# Reviewing a nanobody against ribosomal protein bL17

The target is bL17, a protein of the large ribosomal subunit, from Pseudomonadota.

Target sequence: MTHGVSHRHFGRDTTARKALLRGLAMNIIEHGTIKTTLPKAKDLRRVIEPLITKARVDTVANRRDVAKDITNPVLLKKLFEEVAPRFVGVNGGYTRVMKAGFRQGDAADMAVIQLTRLPE

Starting binder, a nanobody (VHH) of 119 residues: EVQLVESGGGLVQAGGSLRLFCAASGFDISDSTAAWLRQAPGKRREWVALIYSSGKKRYAKSVKDRFTISRDNAKNTVSLQMNSLKPEDTAIYFCAKADESNPNGEYSWGQGTQVTVSS

Co-folded model of the target and the binder:
């Protein structure tokens, strides 16, 4: 028996999932509203909301930290300068998830996720 | 102990100007993000202006070019110069600060100062 220790498996799925969710986070920063599967929308909330919280305080340290997840410098700038200021004084609830029917083909449960404060 | 005390509110006619002040104690305002927010009757509290420790400033679209946020490090104060006031600017104005070293921390708030703009 040379393998099967459960704690040796936990990192690989996490890495791939982080990359997927980082891409979705950049999409919602860019567009404000995106359509994806319901499970991905729920997971995206857990990623994007902490990033918004940190980005409400615009420091070099916070930009560096958030850049680990938001690798596109244009979208990093947009998050800090346009998106996050709208959430100053807001205690959570930066996103809204709404069911959006089923996708053709695989019948995936679809959702719209959007920022609760959008450009005016 | 962190305290923020707003002052300078009052009644002003539309088109007029008013300057709000926020006196900070228990921390150094130069090391913090400071904000002005406002809450109109029946509406949720919304941001108005920010000044970061770097000195960079941000304004809500509705007040840009009419309001100016400033910081006086020697007096440990933040101020908001409000020009070309409109009835829609009527609200309680709150001073707030965030600790830049703890972005998950809550904002500290003042008690607010009433601004009323008559037509």
């Amino acid at each position: 028996m040379t393998h099967g220790v459960s704690h040796r498996h936990f990192g690989r799925d996490t890495t791939a999932r982080k990359a997927l969710l980082r891409g979705l986070a950049m999409n919602i920063i860019e567009h404000g509203t995106i359509k994806t599967t319901l499970p991905k929308a729920k997971d995206l909330r857990r990623v994007i909301e902490p990033l918004i919280t940190k980005a409400r305080v615009d420091t070099v340290a916070n930009r560096r930290d958030v850049a680990k997840d938001i690798t596109n410098p244009v979208l990093l700038k947009k998050l800090f300068e346009e998106v996050a200021p709208r959430f100053v004084g807001v205690n959570g609830g930066y996103t809204r998830v709404m069911k959006a029917g089923f996708r053709q083909g695989d019948a995936a449960d679809m959702a719209v996720i959007q920022l609760t404060r959008l450009p005016e | 102990e962190v305290q923020l005390v707003e002052s300078g509110g009052g009644l002003v006619q539309a088109g007029g100007s008013l300057r709000l002040f926020c006196a900070a104690s228990g921390f150094d305002i130069s090391d913090s993000t400071a904000a002005w927010l406002r809450q109109a009757p029946g509406k949720r509290r919304e941001w108005v202006a920010l000044i970061y420790s770097s000195g960079k400033k941000r304004y809500a679209k509705s007040v840009k070019d009419r309001f100016t946020i400033s910081r006086d490090n020697a007096k440990n104060t933040v101020s908001l110069q409000m020009n070309s006031l409109k009835p829609e600017d009527t609200a309680i104005y709150f001073c707030a600060k965030a600790d830049e070293s703890n972005p998950n921390g809550e904002y500290s708030w003042g008690q607010g100062t009433q601004v009323t703009v008559s037509s």

The site spans helices and loops, with nonpolar target residues Val57, Pro85 and Val88 among charged Asp58, Arg63 and Glu81. Initially, the binder's framework residues Leu37, Trp47 and Trp109 cover target Val88, Pro85 and Gly89, respectively, while CDR2 and CDR3 both reach target Val57 and Val88. Numbering is sequential along each chain and follows no antibody scheme.

All structures and outcomes here are computed, with no binding measured. Each candidate is built on, and compared with, the best design so far, called the incumbent. All changes are in the binder.

## Candidate 1

The Arg58→Lys + Glu100→His variant is predicted to bind far less well. In the incumbent, CDR2 Arg58 forms a salt bridge with target Glu81, and CDR3 Glu100 rests against target Val57 and Thr59. Lysine keeps the charge with less reach, but the variant cannot be placed reliably, so its contacts cannot show which change hurts.

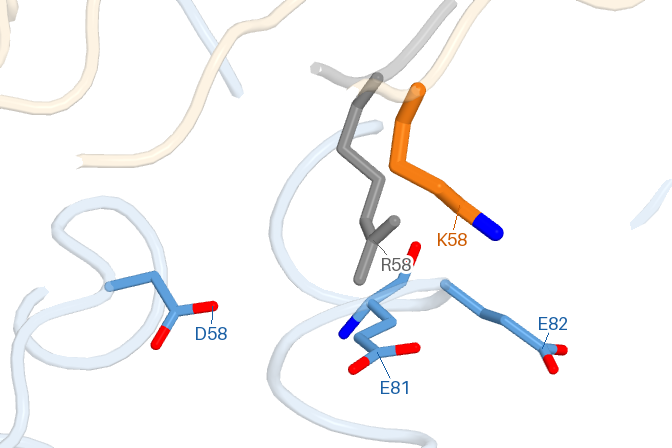
Arg58→Lys, with the old side chain gray, the new one orange, and target Asp58, Glu81 and Glu82 blue. Here and below, any dashes link polar atoms that lie close in one sampled model; some don't hold up in repeat predictions, and the text doesn't count them.

## Candidate 2

If Lys57→Thr + Gly105→Asn + Tyr107→Trp is engineered in, the target is expected to find the binder a tighter partner. Positions 57 and 105 make no consistent contact before or after. In CDR3, Trp107 lies against target Val88 as tyrosine did. Its larger ring may cover that nonpolar side chain better, though its effect is not isolated. All three changes carry forward.

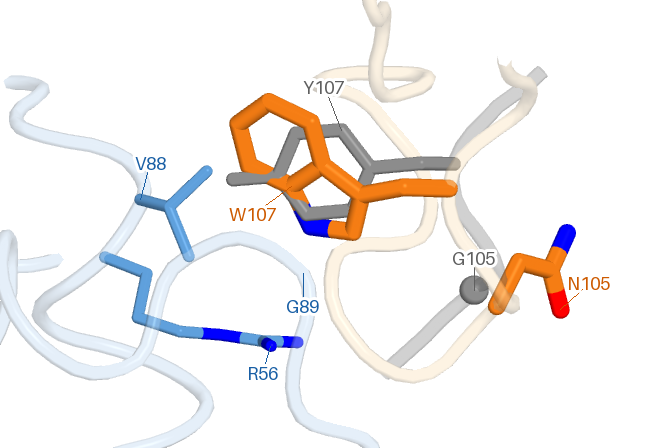
Tyr107→Trp and Gly105→Asn, with target Arg56, Val88 and Gly89.

## Candidate 3

Carrying Asp28→Thr + Arg58→Lys + Glu106→Ala, the binder is modelled as weaker than the incumbent. Arg58 now bridges both target Asp58 and Glu81. Lysine keeps the first bridge and hydrogen-bonds to the backbone of target Phe80, but gives up the second. That loss is a plausible cause, since positions 28 and 106 have no stable contact in either design.

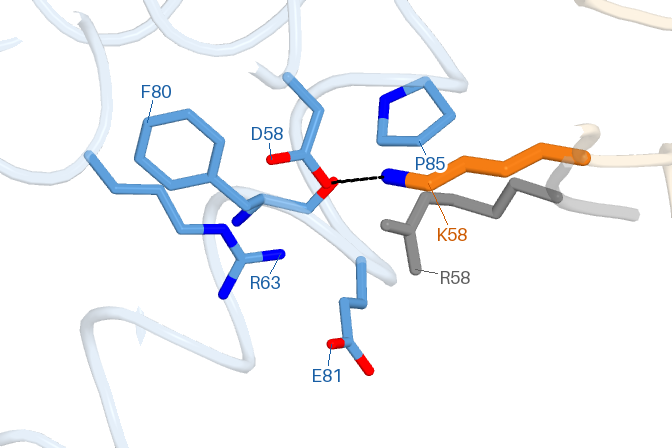
Arg58→Lys among target Asp58, Arg63, Phe80 and Glu81.

## Candidate 4

If Leu50→Val + Tyr52→Phe + Arg58→Val is introduced, predicted binding weakens sharply. No dependable complex emerges. In the incumbent's CDR2, Leu50 touches target Pro85 and Val88, and Tyr52 lies over target Val57 and Asp58. Valine shortens the side chain at 50 and cannot form salt bridges at 58, and either could contribute.

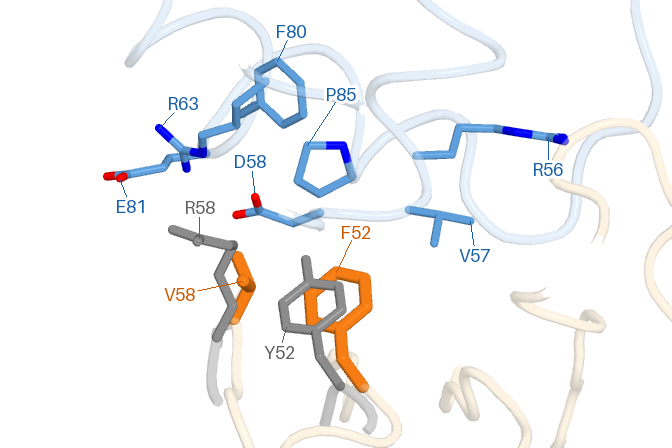
Arg58→Val and Tyr52→Phe, with target Val57, Asp58 and Glu81.

## Candidate 5

For the complex, Tyr52→Phe + Pro103→Leu + Asn104→Leu is computed to reduce affinity greatly. Phe52 keeps tyrosine's contacts. In CDR3, Pro103 grazes target Thr53 and Asn62, whereas Leu103 meets target Lys54, and position 104 loses its faint contact with target Thr53. Trp47 and Leu50 also part from target Arg86 and Pro85, respectively. Removing proline's backbone constraint may reshape the loop.

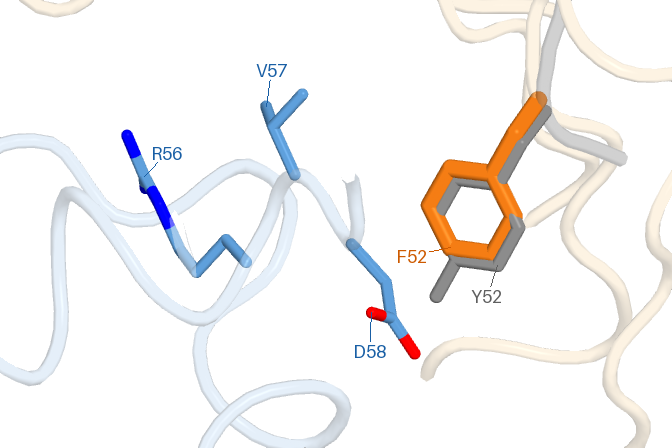
Tyr52→Phe beside target Arg56, Val57 and Asp58.

## Candidate 6

In the Leu50→Phe + Tyr52→Arg + Asn104→Asp variant, predicted binding is severely impaired. Its placement is uncertain. Phenylalanine may crowd the space leucine fills by target Pro85 and Val88, while arginine puts a flexible, charged chain where a ring covered target Val57. Asp104 adds another charge at the fringe, by target Thr53.

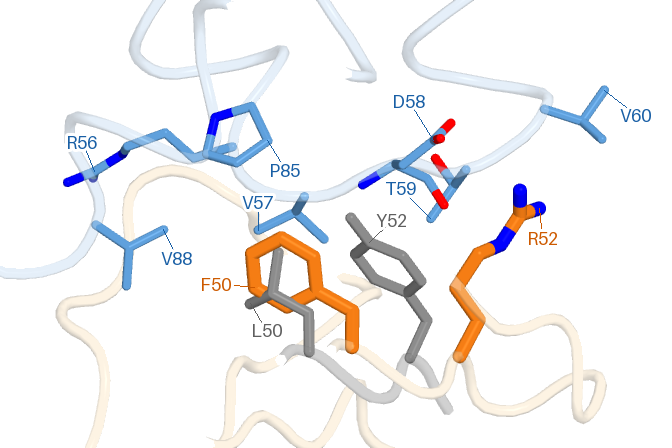
Tyr52→Arg and Leu50→Phe, with target Val57, Asp58, Pro85 and Val88.

## Candidate 7

With Leu50→Trp + Glu106→Gln + Trp107→Ile built in, the target is predicted to find a much looser partner. Leu50 and Trp107 both contact target Val88 in the incumbent, while Glu106 has no regular partner. Adding bulk at 50 and removing the ring at 107 may spoil that fit, though there is no trustworthy arrangement to inspect.

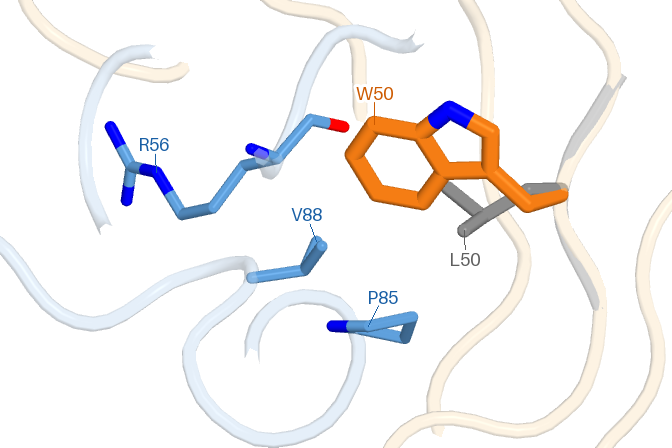
Leu50→Trp laid onto the earlier design's pose, with target Arg56, Pro85 and Val88.

## Candidate 8

Carrying Asp28→Thr + Tyr52→Phe + Thr57→Lys, the binder is expected to hold about as well as the incumbent, which stays. Phe52 still covers target Val57 and Asp58, positions 28 and 57 remain without steady partners, and Trp107 picks up target Arg56. The tyrosine hydroxyl seems dispensable here, which points to the CDR3 changes as the trouble in candidate 5.

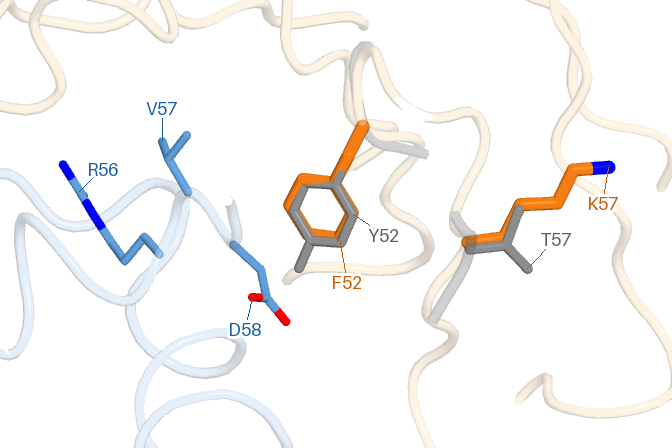
Tyr52→Phe and Thr57→Lys, with target Arg56, Val57 and Asp58.

## Candidate 9

If Arg58→Asn + Pro103→Ser + Trp107→Leu is introduced, modelled binding falls steeply. The binder finds no convincing position. Neutral asparagine cannot replace the salt bridges to target Asp58 and Glu81, serine likely loosens CDR3, and leucine offers target Val88 less surface. These costs cannot be separated.

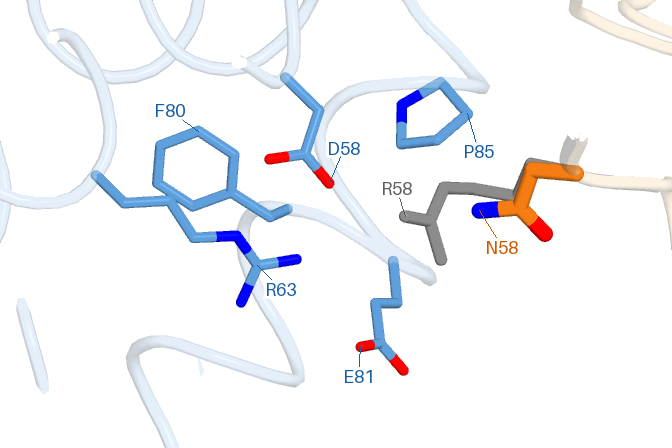
Arg58→Asn laid onto the earlier design's pose, with target Asp58, Arg63 and Glu81.

## Candidate 10

Leu50→Ile + Lys56→Asn + Asn104→His is predicted to be roughly affinity-neutral, and the incumbent stays. Ile50 keeps target Pro85 but loses target Val88. Asn56 removes a positive charge near target Arg63, His104 sits more fully against target Thr53, and Trp107 gains target Arg56. Small gains and losses may cancel, or each may matter little.

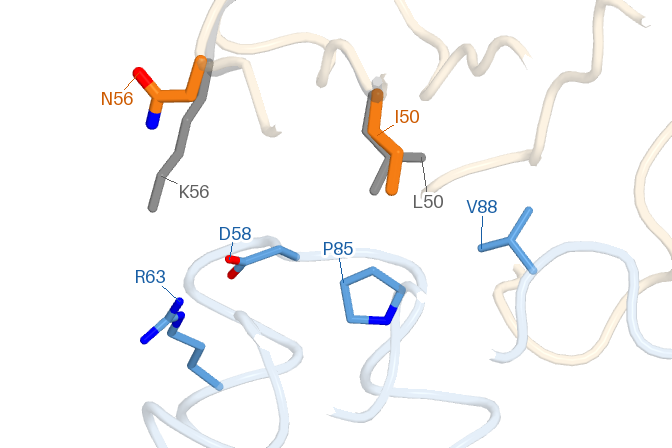
Leu50→Ile and Lys56→Asn, with target Asp58, Arg63, Pro85 and Val88.

## Candidate 11

The Lys56→Asp + Ala98→Val + Trp107→Phe variant is heavily impaired in computed binding. Asp56 ends the like-charge pairing with target Arg63 but gains no partner, and Val98 firms up a marginal contact with target Val57. Phe107 keeps target Val88 and adds target Arg56, Gly89 and Asn91. These contacts look favorable and do not explain the result.

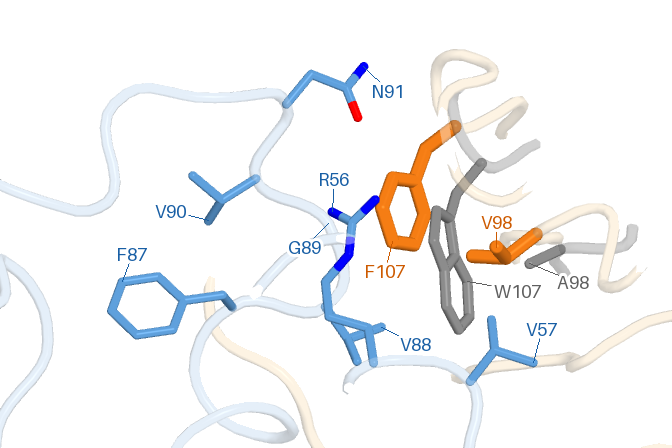
Trp107→Phe and Ala98→Val, with target Arg56, Val57, Val88 and Asn91.

## Candidate 12

If Lys56→Thr + Arg58→Phe + Trp107→Tyr is engineered in, the binder is expected to be a far looser partner. No clear binding mode is found. Tyr107 is compatible with the starting complex, and candidate 10 tolerates a neutral residue at 56. Suspicion therefore falls on Phe58, a nonpolar ring replacing the charge between target Asp58 and Glu81.

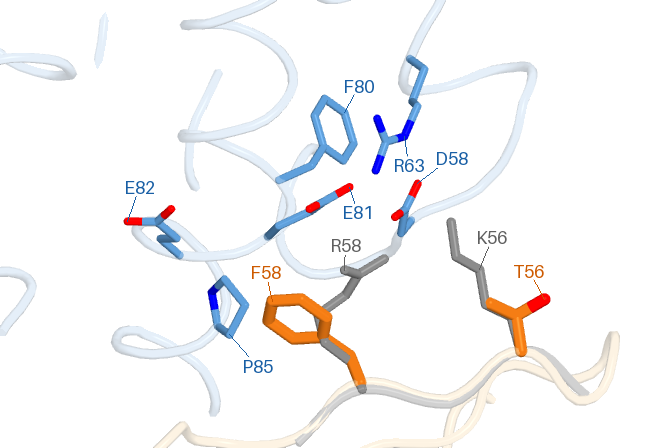
Arg58→Phe and Lys56→Thr laid onto the earlier design's pose, with target Asp58, Arg63 and Glu81.

## Candidate 13

Carrying Arg58→Lys + Ala98→Asn + Glu106→Ala, the binder is predicted to be stronger than the incumbent, and replaces it. Lys58 again trades target Glu81 for the target Phe80 backbone, and now nestles against target Asp58 as well as bridging it. Position 98 moves its light contact from target Val57 to Arg56, and Ala106 brushes target Asn91.

Elsewhere, Tyr52 gains a hydrogen bond to the target Arg56 backbone. Leu37 takes over target Gly89 from Trp109, Trp47 exchanges target Arg86 for Val88, and Leu50 leaves target Pro85. Candidate 3 shares Lys58 and Ala106, so Asn98 may make the difference, although that candidate also carries Thr28.

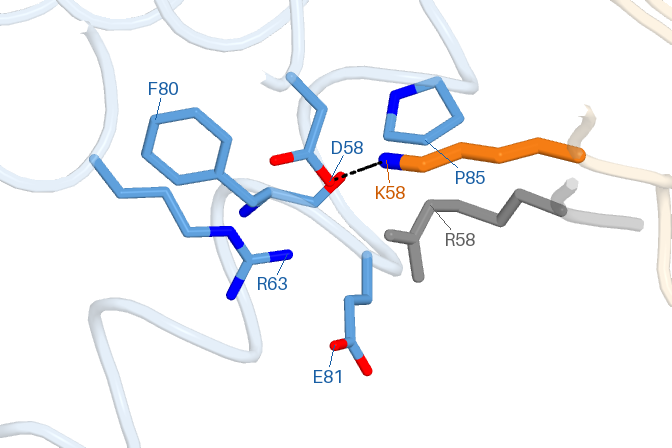
Arg58→Lys with target Asp58, Arg63, Phe80 and Glu81.

## Candidate 14

If Lys58→Arg + Ala106→Gly is introduced, binding is expected to weaken. Arginine keeps the bridge to target Asp58 and touches target Glu81, but loses the hydrogen bond to target Phe80. Tyr52 lets go of target Arg56, while Trp47 and Trp109 regain their earlier contacts. Lysine may suit this arrangement better, but Gly106, still skimming target Asn91, could also make CDR3 too flexible.

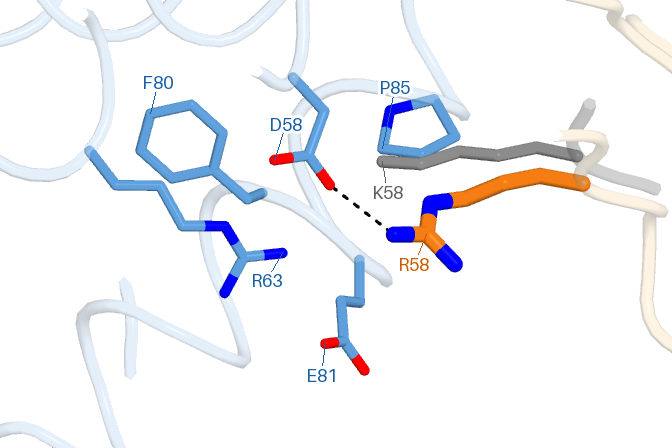
Lys58→Arg with target Asp58, Arg63, Phe80 and Glu81.

## Candidate 15

For the complex, Lys56→Asn + Pro103→Asp + Trp107→Asp is modelled as strongly affinity-reducing. The variant has no settled placement. In the incumbent, Lys56 bridges target Asp58, Pro103 rests on target Thr53 and Val57, and Trp107 spreads across target Arg56, Val88 and Gly89. Asparagine forfeits the bridge, and aspartates, being costly to bury, are probably poor substitutes for the two rings.

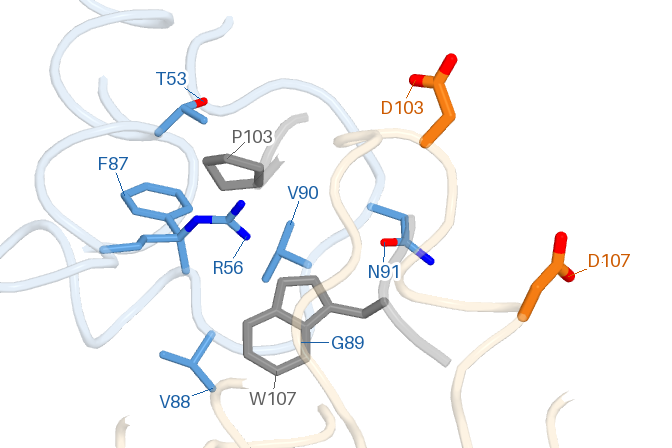
Trp107→Asp and Pro103→Asp laid onto the earlier design's pose, with target Thr53, Arg56, Val88 and Asn91.

## Candidate 16

In the Asp28→Thr + Ala34→Met variant, predicted binding is improved, and both changes carry forward. Neither CDR1 position holds a lasting contact with the target before or after, so contacts do not explain the gain. Methionine might support the binding loops from within the nanobody, but that is conjecture.

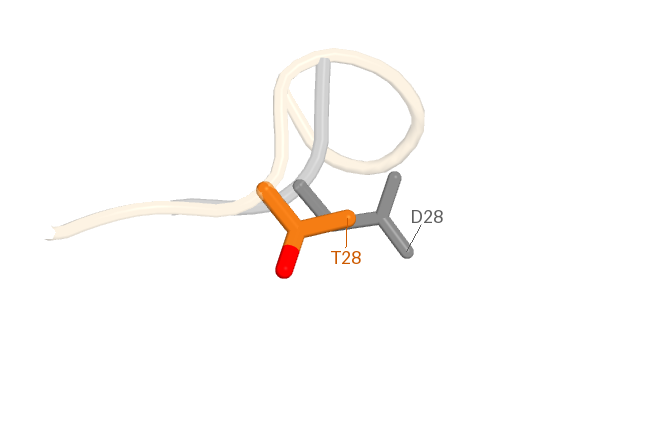
Asp28→Thr, with no target residue close enough to be drawn.

## Candidate 17

With Leu50→Asp + Pro103→Gly built in, the target is predicted to find a far looser partner. The complex is too uncertain to read. Aspartate would put a charge where leucine meets nonpolar target Val88. Glycine removes the ring lying on target Thr53 and Val57, and may unsettle a backbone that hydrogen-bonds to target Arg56.

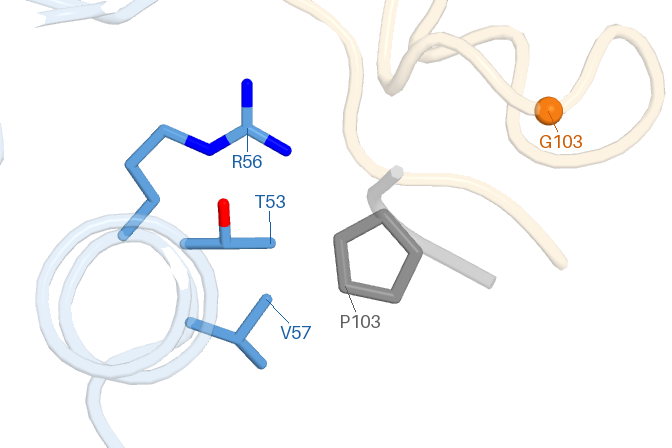
Pro103→Gly laid onto the earlier design's pose, with target Thr53, Arg56 and Val57.

## Candidate 18

Carrying Lys58→Asn + Pro103→Ser + Trp107→Tyr, the binder is computed to be much weaker than the incumbent. It shifts on the target. Asn58 hydrogen-bonds to the target Glu81 backbone in place of lysine's contacts, Ser103 has no stable partner, and Tyr107 retains only target Val88. Leu37 and Trp47 lose contacts too, and gains by Leu50 and Trp109 apparently fail to compensate.

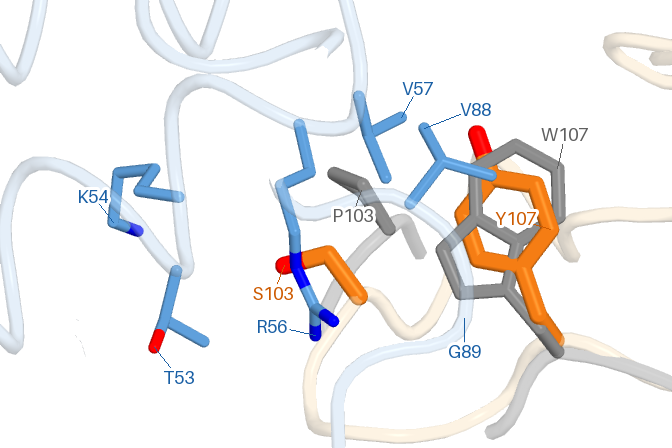
Trp107→Tyr and Pro103→Ser, with the old binder laid onto the new pose beside target Thr53, Arg56, Val57 and Val88.

## The final design

Candidate 16 is the overall best, predicted to bind far better than the start and with a confidently modelled interface. It accumulates Asp28→Thr + Ala34→Met + Lys57→Thr + Arg58→Lys + Ala98→Asn + Gly105→Asn + Glu106→Ala + Tyr107→Trp.

Final sequence: EVQLVESGGGLVQAGGSLRLFCAASGFTISDSTMAWLRQAPGKRREWVALIYSSGKTKYAKSVKDRFTISRDNAKNTVSLQMNSLKPEDTAIYFCAKNDESNPNNAWSWGQGTQVTVSS

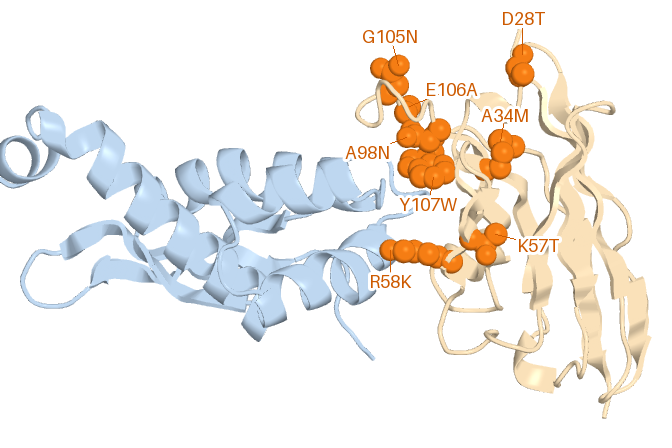
The whole final complex, with the target pale blue, the binder pale orange and side chains that differ from the start as orange spheres.

## What this target wants

The predictions favor nonpolar cover around target Pro85, Val88 and Gly89, supplied by binder Leu37, Trp47, Leu50 and Trp107. Position 50 appears to suit a medium aliphatic side chain, leucine or isoleucine, and position 107 suits tryptophan. Around target Thr53, Arg56 and Val57, they favor a rigid proline at binder position 103 and an aromatic ring at 52, with Asn98 hydrogen-bonding to target Arg56.

They also favor a positive charge at binder position 58, facing target Asp58, despite nearby target Arg63. Lysine does well alongside Asn98 and Ala106, but the choice between lysine and arginine seems to depend on the surrounding sequence. Binder Lys56 also bridges target Asp58 in the final design, though an earlier design tolerates asparagine there.

Because changes always come in groups, individual penalties remain inferences. The predictions argue against an uncharged residue at binder position 58, an aromatic, acidic or shorter one at 50, and replacing Pro103 or Trp107: every candidate that does any of these is expected to bind far more weakly.